# Mutations in a minibinder against a DUF192 domain-containing protein

The target is a DUF192 domain-containing protein from Candidatus Woesearchaeota archaeon.

Target sequence: MAGKETKFLKDWAVRYIKNKDIITKKITSLKENESDFTVVKETEHKYFIIPFLKDIKEVTEFKKYEHGKTLICFHTNDNFNFLIENWNDFVGLGRHFVIYFVNPFSKLDRVLNICPYTHQLISDEESLKLGLKTMSETVEFTTEEEIKKIVSS

Starting binder sequence: MDIDDKKDSDSDKFLDFILRLLRRFRREFPKNKNFSPKDRKRFYFFLFKFANYLQEFIFDLFF

None of these binders has been made or tested, and all structures and binding effects are predictions.

## L47I, F48W and F59E

In the starting binder, the first baseline, L47 grazes target I122 and F59 rests on target H96. Binder F48 sits among target H119, I122, L128, G131, L132 and M135, and its backbone hydrogen-bonds to H119.

The variant is expected to reduce affinity and is dropped. W48 hydrogen-bonds to target S123 but loses I122, L128, L132 and the backbone bond. I47 still grazes I122, and E59 hydrogen-bonds to H96. The larger ring may fit poorly, although its effect is not isolated.

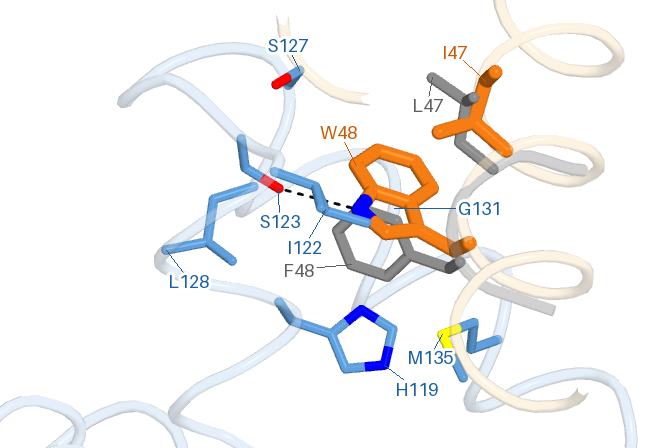
F48W and L47I near target H119, I122, L128 and M135, with old side chains gray, new ones orange and target residues blue. Only one of the repeated predictions is pictured each time, with dashes for its possible hydrogen bonds; the text counts only contacts that most of the models share.

## L19K, F59L and F63L

L19, on the binder's first helix, packs against target T118, L121 and I122. Binder F59 contacts target H96, while the terminal F63 brushes target E42, T43 and H96.

A large predicted loss follows, and the baseline stays. No reliable pose emerges, so new contacts cannot be read. A charge on the nonpolar L121/I122 patch is one plausible cause.

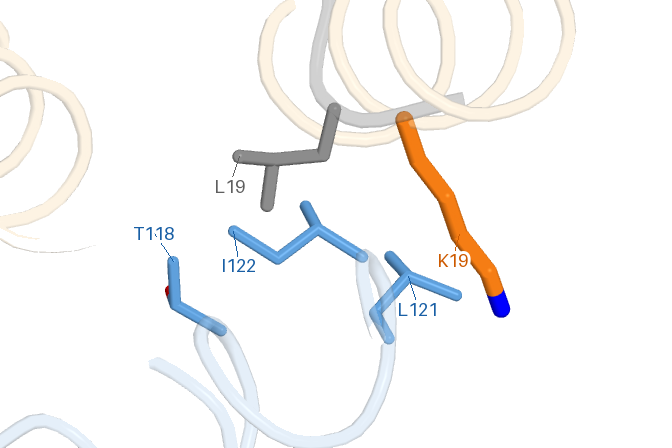
L19K beside target T118, L121 and I122, with the variant laid onto the earlier design's pose.

## L19S, R20V and F48T

Binder L19 and F48 both cover nonpolar target surface, sharing I122, whereas binder R20 only skims target L121.

These mutations are expected to reduce affinity sharply and are discarded. The binding mode is again uncertain. Small polar side chains at 19 and 48 probably bury too little surface, but the blame cannot be apportioned.

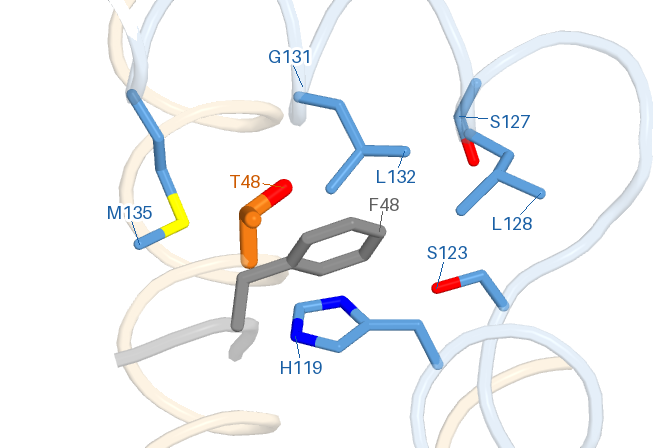
F48T with target H119, L128, G131, L132 and M135.

## F45L

F45, on the binder's second helix, lies against target T134, M135 and T138.

The result is a predicted gain, and this variant becomes the baseline. L45 keeps T134 and M135, while binder Y44 loses contact with target E126. No added contact explains the gain; leucine may simply sit more easily against the target helix than a rigid ring.

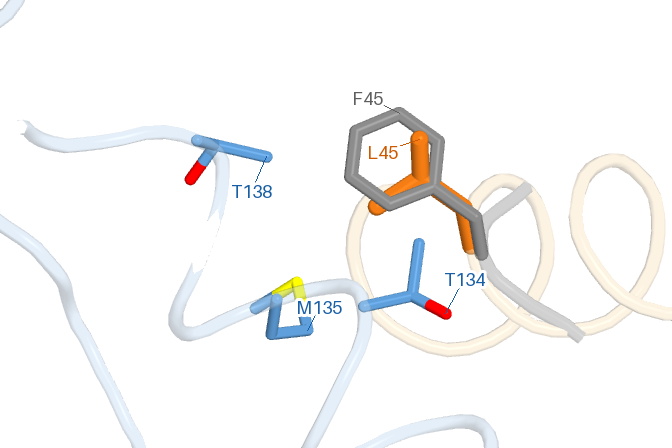
F45L beside target T134, M135 and T138.

## L47Y

Binder L47 makes only glancing contact with target I122.

Tyrosine here brings a large predicted loss and is not kept. Y47 packs against I122 and hydrogen-bonds to its backbone, but the neighboring contacts shift. Binder R23 loses target L121, binder R26 stops packing on target D124, and F48 loses its backbone bond to target H119. The extra bulk seems to disturb more than it adds.

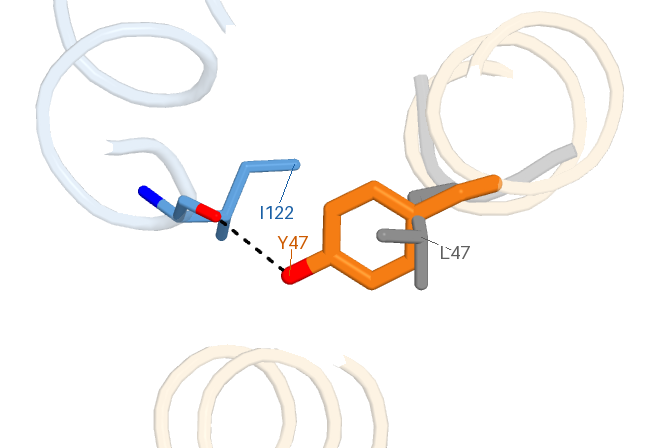
L47Y beside target I122.

## D2T

D2, in the binder's N-terminal loop, has no persistent target contact.

Predicted affinity is essentially unchanged, so D2 stays. T2 makes no lasting contact either, which probably explains the indifference.

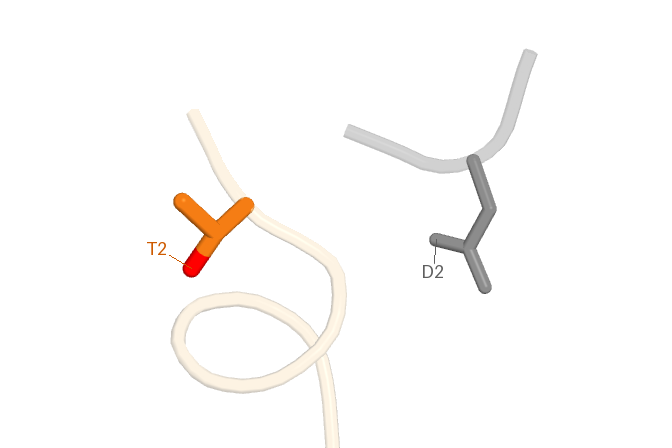
D2T, with the old binder laid onto the new pose and no target residue near enough to draw.

## F48Y

Binder F48 occupies the largely nonpolar pocket that includes target H119, L128, L132 and M135.

Adding a hydroxyl is expected to reduce affinity, and phenylalanine is retained. Y48 hydrogen-bonds to target S123 and the backbone of S127 but loses L128 and L132. Both its own backbone and binder N52 lose hydrogen bonds to H119. The new polar contacts apparently do not repay the lost packing.

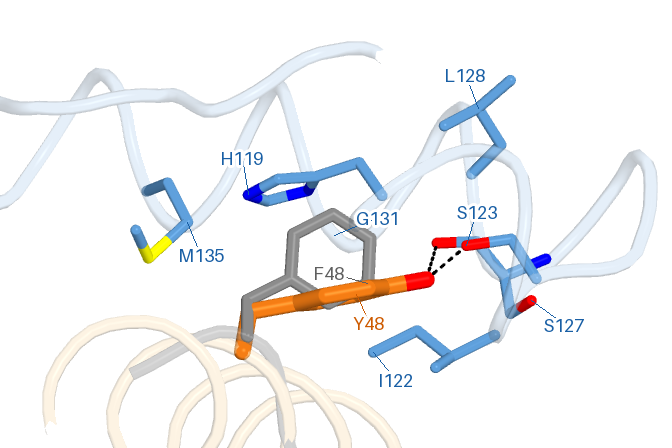
F48Y among target H119, S123, S127, L128 and M135.

## F17E, N52A and F59E

Binder F17 has no stable target contact, and F59 lies on target H96. Binder N52 packs against target N113 and hydrogen-bonds to its backbone and to H119.

No clear change is predicted, and the baseline stands. E17 remains free of the target, A52 makes only light contacts, and E59 packs against target H45 and hydrogen-bonds to H96. Binder D12 loses its salt bridge to target R95. These changes could each be minor or could cancel.

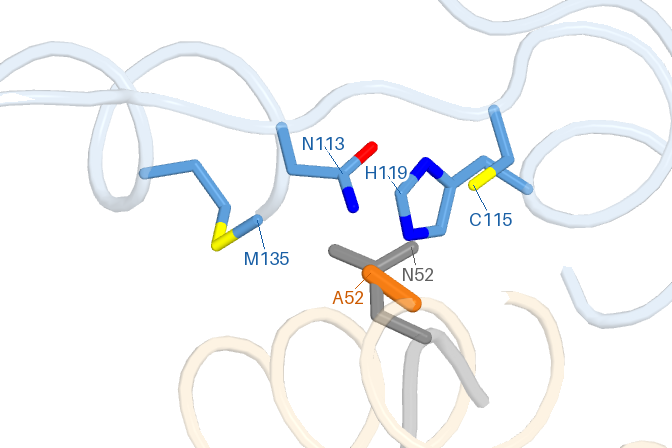
N52A near target N113, C115, H119 and M135.

## N52A

This variant changes only binder N52, the hydrogen-bond partner of target N113 and H119.

The prediction is neutral, and the mutation is not adopted here. A52 just reaches N113, C115 and H119, and binder D4 picks up target T43. The asparagine's bonds may only offset the cost of removing its amide from water.

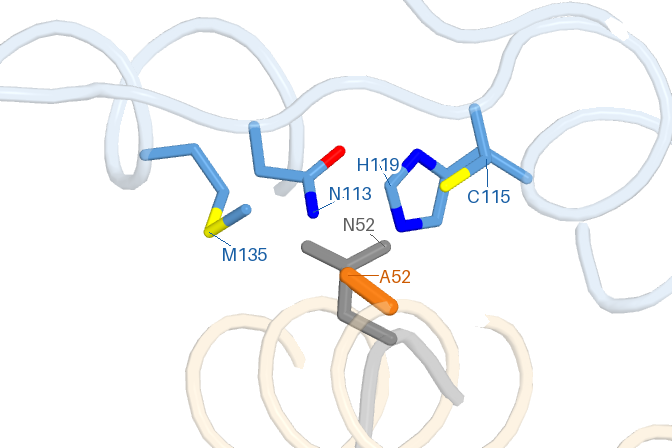
N52A on its own, facing target N113, C115 and H119.

## D8Q, D12L and N52A

Binder D8 brushes target T43. Binder D12 packs against target R95 and H96, with a salt bridge to the former and a hydrogen bond to the latter. N52 bonds to target N113 and H119.

Together the mutations are expected to enhance affinity, and all three enter the baseline. Q8 lightly touches target E42 and T43, L12 skims R95 and H96, and A52 makes its earlier light contacts. Binder R26 gains target S127, while binder D4 lies near the like-charged E42.

Because N52A alone is neutral, the gain probably involves D8Q, D12L or the combination. The contacts do not settle why. Glutamine and leucine both favor helices more than aspartate does, and they also relieve a crowding of negative charge on the first helix.

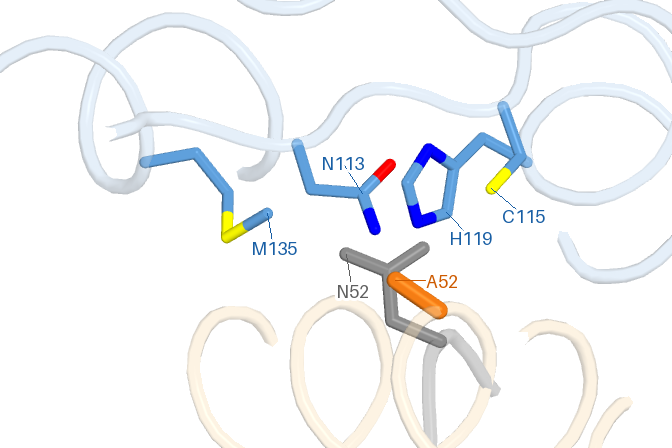
N52A in the triple variant, beside target N113, C115 and H119.

## R23K, K41R and L61R

Binder R23 packs against target L121 and I122, binder K41 contacts target L130, and binder L61 grazes target K26.

Predicted binding holds about level, and none is carried forward. K23 keeps only I122, R41 keeps L130, and R61 approaches the like-charged K26. The swaps at 23 and 41 preserve charge and a long aliphatic stem, which may be why they are tolerated.

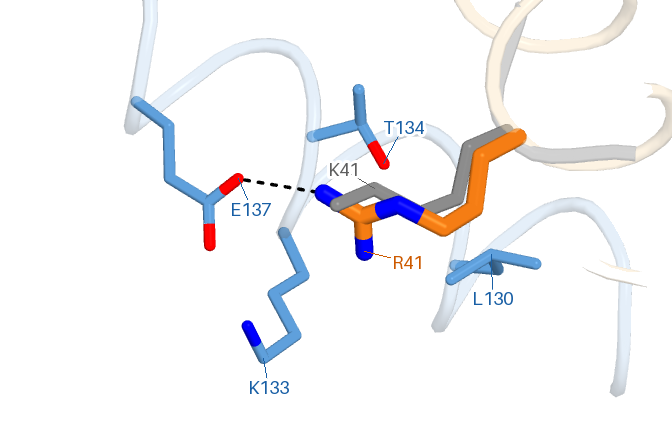
K41R beside target L130, K133, T134 and E137.

## D4N, L12F and R23F

Binder D4 sits near target E42, L12 skims target R95 and H96, and R23 spans target L121 and I122.

This combination gives a predicted loss and is set aside. N4 removes the like-charge pairing and F12 packs against R95 and H96, but F23 retains only I122. Binder F63 also loses a backbone hydrogen bond to target T43. K23 lost L121 too without a net penalty, so the contacts give no clear cause.

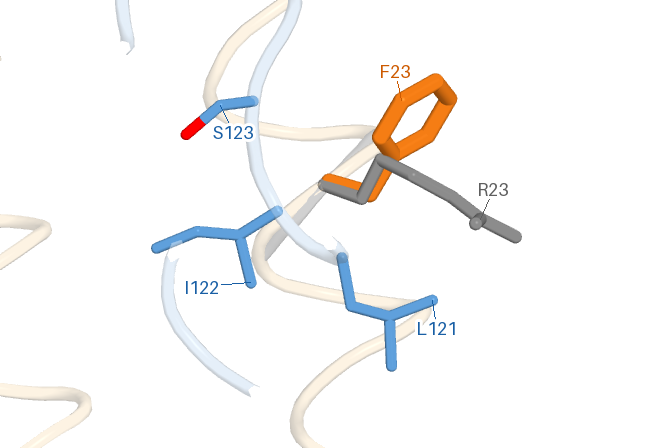
R23F beside target L121, I122 and S123.

## D4V

Binder D4 places its negative charge close to that of target E42.

Valine leaves the predicted affinity about where it was, and D4 remains. V4 only brushes E42. The repulsion is probably weak, perhaps because water screens it.

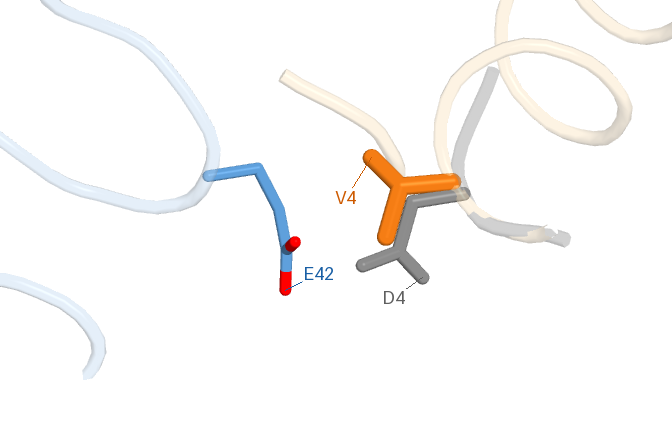
D4V near target E42.

## E56P

E56, in the binder's second helix, forms a salt bridge with target K20 and a hydrogen bond with target Y100.

Affinity is expected to fall steeply, and the variant is rejected. P56 has no lasting target contact, and binder F63 loses its backbone bonds to target T43. Proline lacks the amide hydrogen that a helix needs, so distortion may matter as much as the missing carboxylate.

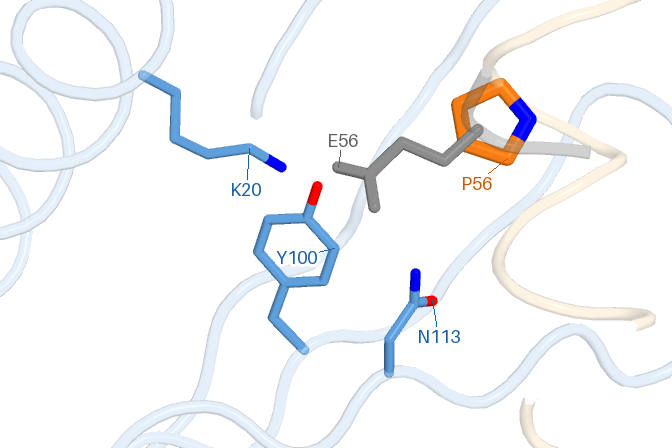
E56P with target K20, Y100 and N113.

## L15Y, R40N and F48H

Binder L15 grazes target R95, R40 forms a salt bridge with target E126, and F48 fills the pocket beside target H119.

The outcome is a predicted loss, leaving the baseline intact. Y15 packs against R95 and hydrogen-bonds to target T118, while N40 gives up the salt bridge. H48 hydrogen-bonds to target H119, S123 and the S127 backbone but loses L132. This resembles the trade made by Y48, though the other mutations may contribute.

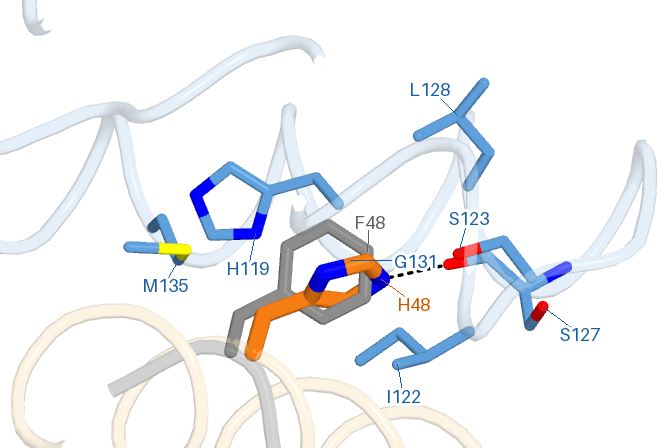
F48H among target H119, S123, S127, L128 and M135.

## K49Q, Q55H and F59E

Binder K49 packs against target M135 and T138, and F59 against target H96. Binder Q55 contacts target C115 and hydrogen-bonds to T118 and the R95 backbone.

The predicted effect is negligible, and the baseline is kept. Q49 retains M135, H55 exchanges the hydrogen bonds for packing on target V98 and C115, and E59 both packs against and hydrogen-bonds to H96. The new contacts may roughly compensate for the old.

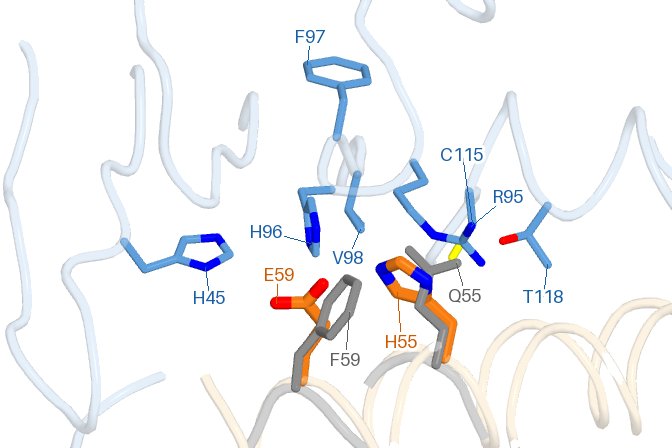
Q55H and F59E near target R95, H96, V98, C115 and T118.

## The resulting design

The best design carries D8Q, D12L, F45L and N52A. It has a confidently modelled interface and a large predicted gain over the start.

Final binder sequence: MDIDDKKQSDSLKFLDFILRLLRRFRREFPKNKNFSPKDRKRFYLFLFKFAAYLQEFIFDLFF

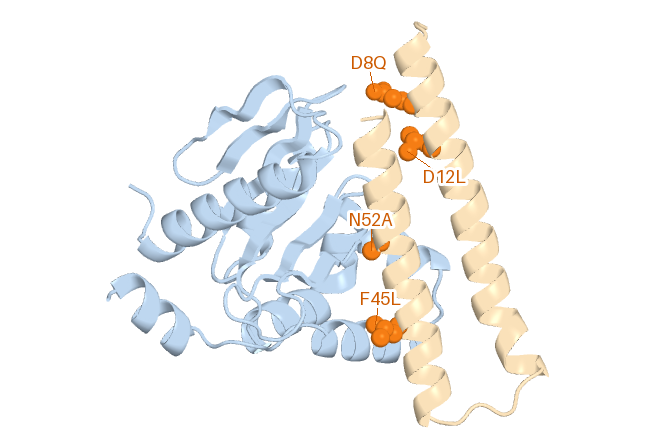
The final complex, with the target pale blue, the binder pale orange and side chains that differ from the start shown as orange spheres.

## What the target wants from a binder

The predictions favor a nonpolar core. Binder F48 fills the pocket of target H119, I122, L128, G131, L132 and M135. Every variant that replaces it fares worse, although only tyrosine is tried alone. Leucine is preferred to phenylalanine at binder position 45, against target T134, M135 and T138. Binder L19 covers target L121 and I122 and probably needs to stay hydrophobic, though it is only changed alongside other residues.

Around this core, the model pairs binder D16, R26, R40, E56 and D60 with target R95, D124, E126, K20 and K41, respectively. Their individual worth is not established. Binder Q8 and L12 are favored as a set with A52, while positions 2, 4 and 52 tolerate the single mutations tried.

The predictions argue against tyrosine at binder position 47, proline at 56, and trading the nonpolar packing of F48 for extra hydrogen bonds.